# Side-chain recognition between a minibinder and a bacterial antitoxin-domain protein

The starting design is a helical minibinder of 94 residues, modelled against the antitoxin Xre/MbcA/ParS-like toxin-binding domain-containing protein from Flavobacteriaceae.

Target sequence: MRKFTLSRKYFYLKYLAMTMTALMDNIPVTANPAWVIGYLNDGGFDTQHVNALKKISGANNNVLSEILGVTPKTFNAYSKDISKLKIDTKEHIILLLSLMKKGSEVFNDQEEFNEWLNSPNVFLDNKRPMEFLNTISGIKFIDSRLVAMEYGDNV

Starting binder sequence: SRYTGIDESLMEDKDEEDDEDLLRYDRNRVRSNGAFYAKAPPEQVDRFIESVAETQGEDFAREEYELLQELRAGDVSIDEYVERLMAILARFGQ

Binder helices 3, 4 and 5 gather around target Phe11, Tyr15 and Met18, on a helix near the target's N-terminus. Binder helix 2 touches the same helix and reaches a more polar region around target Asp42 and Asp46.

All structures, and all judgments of whether binding rises, falls or holds, are computed rather than measured. Each candidate carries mutations in the binder and is compared with the parent sequence, the best design up to that point.

## 1. Arg29Glu/Leu89Phe

Arg29, in helix 2, lies against target Leu16, Asp46 and Gln48, while Leu89, in helix 5, meets target Phe11, Tyr12 and Tyr15. The double mutation ranks worse and is dropped. No reliable pose emerges, so repulsion from target Asp46 and crowding among the aromatic rings remain conjectures.

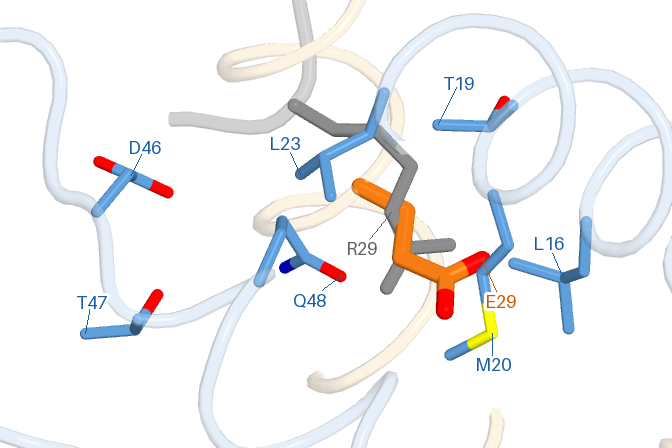
Arg29Glu is shown near target Leu16, Asp46 and Gln48, with the old side chain gray, the new one orange and target residues blue. The close-ups each come from a single predicted structure, whose polar contacts are dashed; only those that persist from model to model count as bonds in the text.

## 2. Asp26Leu

Asp26, in helix 2, rests against target Leu16. Leucine here is expected to enhance affinity greatly, and it enters the parent sequence. It keeps that contact and adds target Tyr12. The likely gain comes from covering a hydrophobic surface with hydrocarbon instead of a carboxylate, which is costly to strip of water.

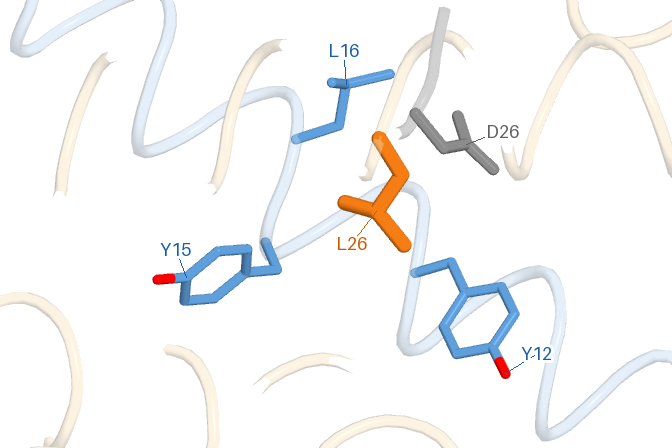
Asp26Leu is shown with target Tyr12, Tyr15 and Leu16.

## 3. Tyr3Met

Tyr3, in the binder's opening loop, only grazes target Lys55. The mutation is predicted to be neutral and is not kept. Methionine finds no lasting partner, and there was probably little to lose.

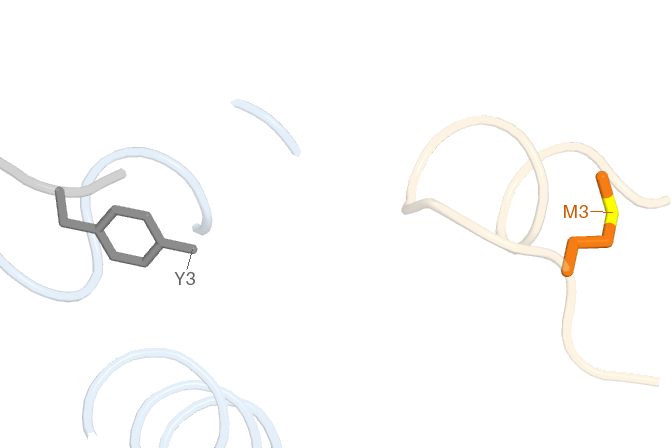
Tyr3Met is shown with the old binder laid onto the new pose and no target residue near enough to draw.

## 4. Ile6Leu

Ile6, in helix 1, touches target Met20 and Leu23. Its isomer ranks about the same, and the parent sequence stands. Leucine makes no steady contact, which suggests that the original packing contributes little.

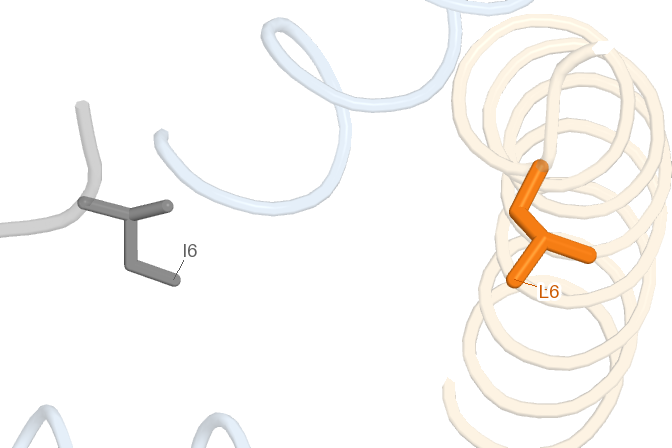
Ile6Leu appears with the old binder superimposed on the new pose, too far from any target residue for one to be drawn.

## 5. Leu89Trp/Gly93Gln

In helix 5, Leu89 sits among target Phe11, Tyr12 and Tyr15, and Gly93 shares a backbone hydrogen bond with target Arg8. The pair is predicted to be strongly deleterious and is discarded.

Tryptophan loses target Tyr15, while glutamine lies against target Arg8 and Phe11 without the backbone bond. Binder Leu26 also parts from target Leu16. The added bulk may disturb the fit, though neither mutation can be blamed alone.

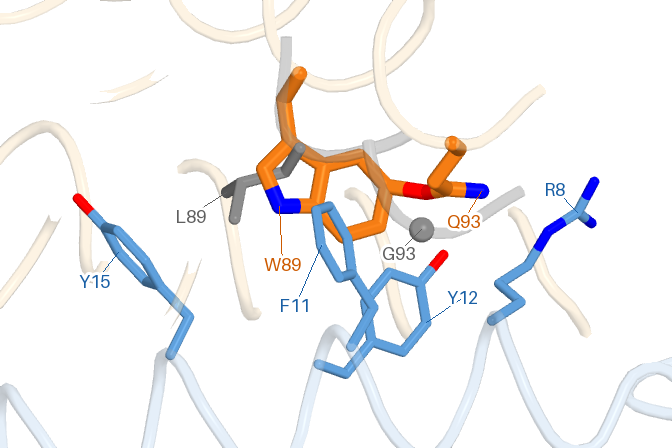
Leu89Trp/Gly93Gln is shown with target Arg8, Phe11, Tyr12 and Tyr15.

## 6. Asp7Gly/Asp15Ala/Phe36Met

In helix 1, Asp7 touches target Lys55 and Asp15 has no steady partner. Phe36, in helix 2, meets target Asn26 and Trp35. The predicted effect is positive, and all three mutations are carried forward.

The backbones of Gly7 and Ala15 form hydrogen bonds to target Thr21 and Lys9, respectively, and Met36 adds target Ile27 and Tyr39. Removing two carboxylates may let helix 1 settle closer, but the contributions cannot be separated.

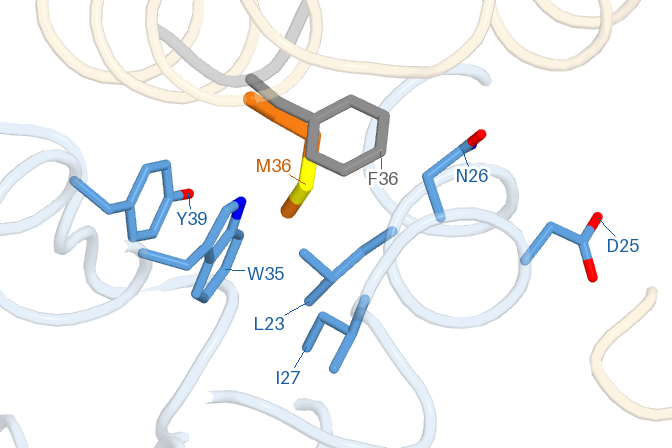
Phe36Met is shown with target Asn26, Ile27, Trp35 and Tyr39.

## 7. Gln56Phe/Phe92Leu/Gly93Val

Gln56, in helix 3, hydrogen-bonds to the backbone of target Phe11 and Tyr15. In helix 5, Phe92 leans on target Phe11, and Gly93 now only brushes target Ser7, Arg8 and Phe11. The combination is predicted to be tolerated but is not adopted.

Phe56 gives up the hydrogen bonds and extends its packing to target Met18. Leu92 scarcely reaches target Phe11, whereas Val93 contacts target Arg8, Phe11 and Tyr12. Gains and losses plausibly cancel.

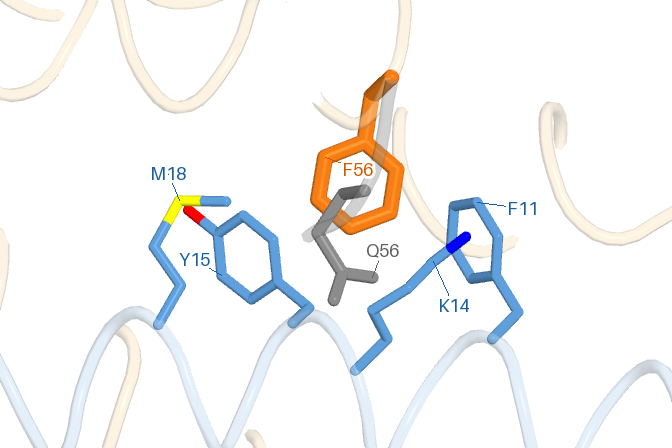
Gln56Phe is shown with target Phe11, Lys14, Tyr15 and Met18.

## 8. Ser1His/Arg29Leu

The binder's terminal Ser1 hydrogen-bonds to target Asp25. Arg29 forms a salt bridge with target Asp46 and hydrogen bonds to target Thr19 and the Leu16 backbone. These mutations are expected to reduce affinity and are left behind.

Histidine holds no steady contact. Leucine lies against target Leu16, Thr19 and Met20 but cannot replace arginine's polar interactions, a plausible source of the decline.

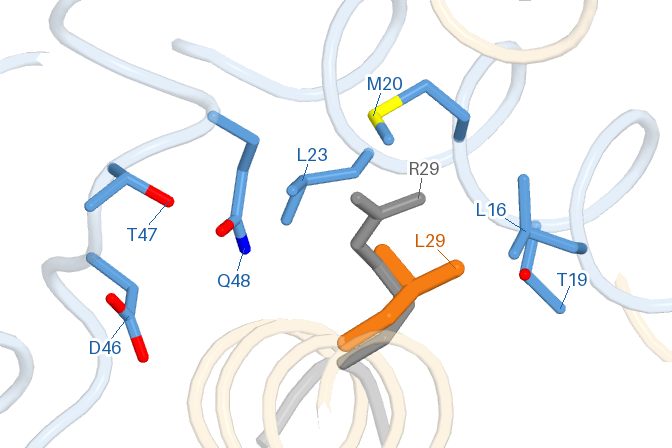
Arg29Leu is shown with target Leu16, Thr19, Met20 and Asp46.

## 9. Glu20Thr/Ser32Met

In helix 2, Glu20 skims target Met1 and Arg2, while Ser32 hydrogen-bonds to target Tyr39, Gln48 and the Gly44 backbone. The candidate ranks far worse and is rejected.

Threonine has no stable partner. Methionine lies against target Gly44, Asp46, Gln48 and His49 without serine's hydrogen bonds. Because Glu20 was so lightly engaged, the likelier cause is a long nonpolar side chain in a small polar site.

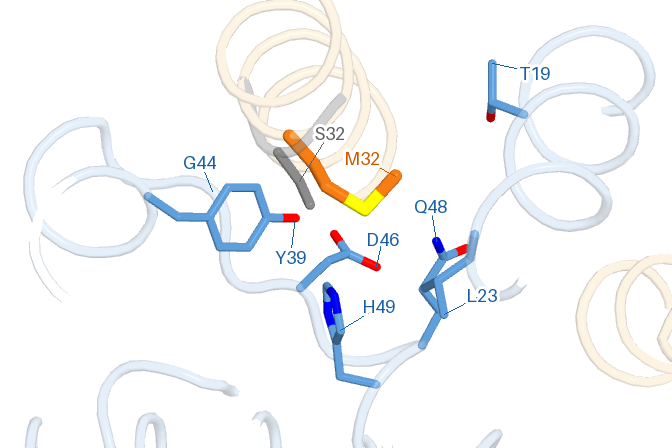
Ser32Met is shown with target Tyr39, Gly44, Asp46, Gln48 and His49.

## 10. Asp19Glu

Asp19, in helix 2, nestles against target Arg2, Lys3 and Phe4, hydrogen-bonding to the backbone of the last. The mutation is predicted to be damaging, so aspartate stays. Glutamate exchanges those contacts for a salt bridge with target Arg8. With the charge unchanged, the extra methylene probably spoils the fit to the target backbone.

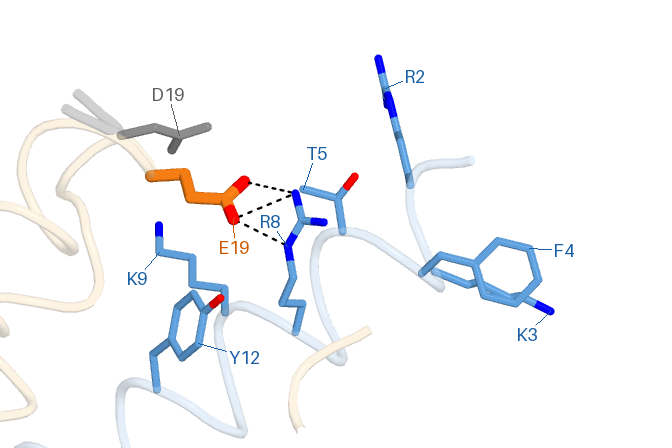
Asp19Glu is shown with target Arg2, Lys3, Phe4 and Arg8.

## 11. Lys14Leu/Met36Phe

Binder Lys14, in helix 1, makes only glancing contact with target Lys9, Leu13 and Ser79. Met36 touches target Asn26, Ile27, Trp35 and Tyr39. The candidate is predicted to be advantageous and becomes the parent sequence.

Leu14 covers target Leu16 and Met20, while the restored Phe36 keeps target Asn26 and Tyr39. Leucine's new hydrophobic packing is an attractive explanation, although neither mutation is tested alone.

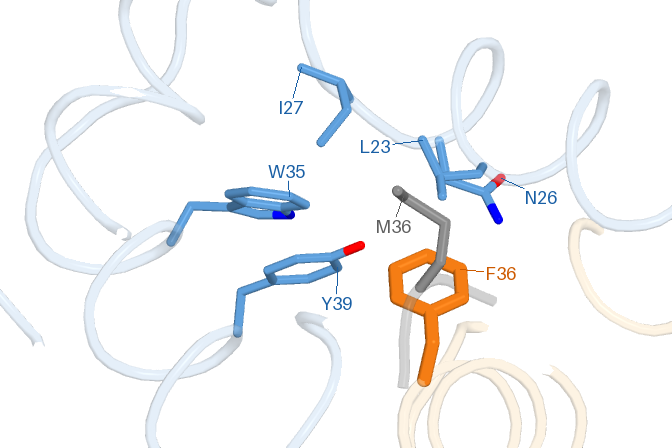
Met36Phe is shown with target Asn26, Ile27, Trp35 and Tyr39.

## 12. Ile6Val/Leu23Glu

Binder Ile6 now lies against target Lys55 and Ile56, and binder Leu23, in helix 2, against target Phe4. Predicted affinity is essentially unchanged, and neither mutation is kept. Valine largely withdraws, while glutamate retains target Phe4 and forms a salt bridge with target Lys3, perhaps offsetting the lost packing.

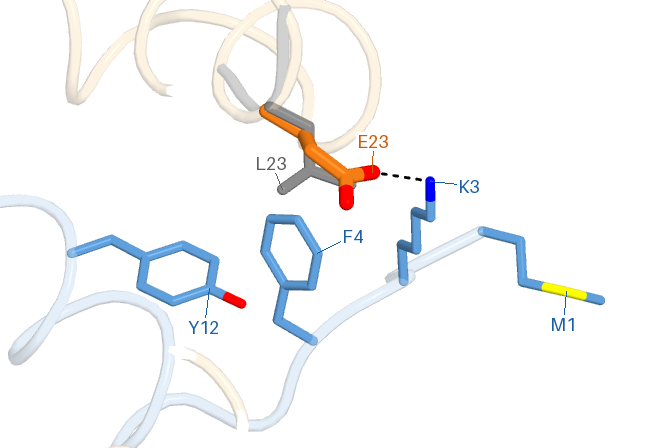
Leu23Glu is shown with target Met1, Lys3, Phe4 and Tyr12.

## 13. Phe92His

Phe92, near the end of helix 5, rests on target Phe11. Histidine is predicted to be neutral, leaving the parent sequence as it is. The imidazole keeps the same partner, so a more polar ring apparently serves about as well.

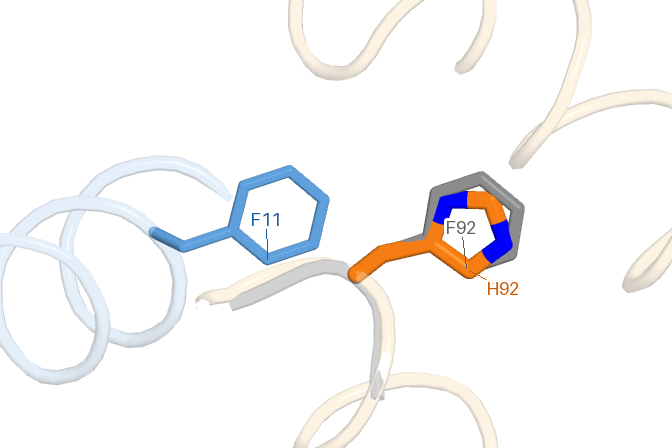
Phe92His is shown beside target Phe11.

## 14. Asn28Arg/Gln56Ser/Gly93Asp

Asn28, in helix 2, grazes target Asp46. Gln56 engages target Phe11, Lys14 and Tyr15, and the Gly93 backbone hydrogen-bonds to target Ser7 and Arg8. The candidate ranks about level with the parent sequence, which is retained.

Ser56 touches only target Phe11. Arg28 hydrogen-bonds to the backbone of target Lys80, and Asp93 trades the backbone bonds for a salt bridge with target Arg8. These new polar contacts may compensate for the losses.

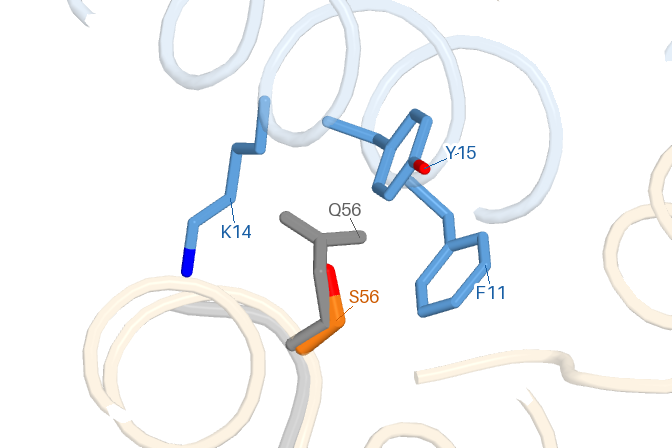
Gln56Ser is shown with target Phe11, Lys14 and Tyr15.

## 15. Leu10Gly/Asn28Trp/Tyr37Gln

Leu10, in helix 1, sits among target Met20, Asn51, Ala52 and Lys55. In helix 2, Asn28 brushes target Asp46 and Tyr37 hydrogen-bonds to target Asn26. The predicted effect is negative, and the mutations are dropped.

Glycine loses leucine's packing and may weaken the helix, while glutamine hardly reaches target Asn26. Tryptophan meets target Thr47, Lys80, Asp81 and Ile82, apparently without repaying those losses.

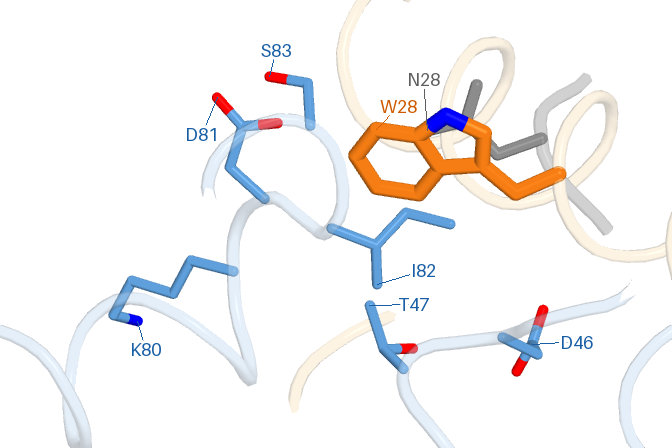
Asn28Trp is shown with target Thr47, Lys80, Asp81 and Ile82.

## The resulting design and the target's preferences

Candidate 11 is the best overall. It differs from the start by Asp7Gly/Lys14Leu/Asp15Ala/Asp26Leu, ranks far better than the start, and has a confidently predicted interface.

Final binder sequence: SRYTGIGESLMEDLAEEDDEDLLRYLRNRVRSNGAFYAKAPPEQVDRFIESVAETQGEDFAREEYELLQELRAGDVSIDEYVERLMAILARFGQ

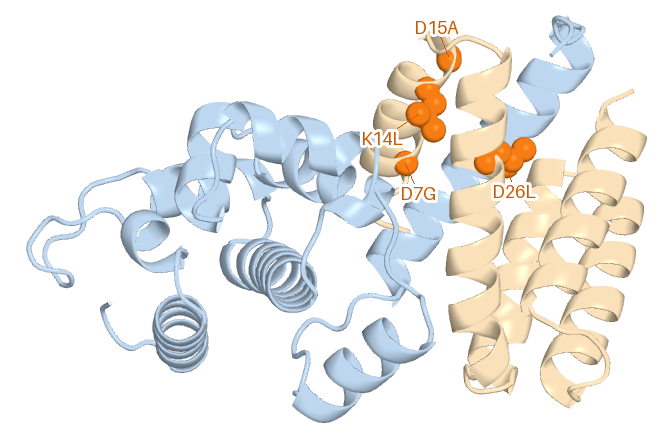
The final complex is shown with the target pale blue, the binder pale orange and the side chains that differ from the start as orange spheres.

The predictions favor hydrophobic cover along the target helix from Phe11 to Met20. Leucine at binder position 26 has the clearest support, with evidence from combined mutations for leucines at 10, 14 and 89. Around this surface they favor closely fitted polar side chains on the binder: Asp19 at the backbone of target Phe4, and Arg29 and the small Ser32 beside target Asp46.

Binder positions 3, 6, 23, 56 and 92 appear more permissive, and both phenylalanine and methionine at 36 occur in improved candidates. The predictions argue against aspartate at 26, a longer acid at 19 and, less directly, large aromatics at 89, methionine at 32, or loss of the binder's Arg29 or Leu10.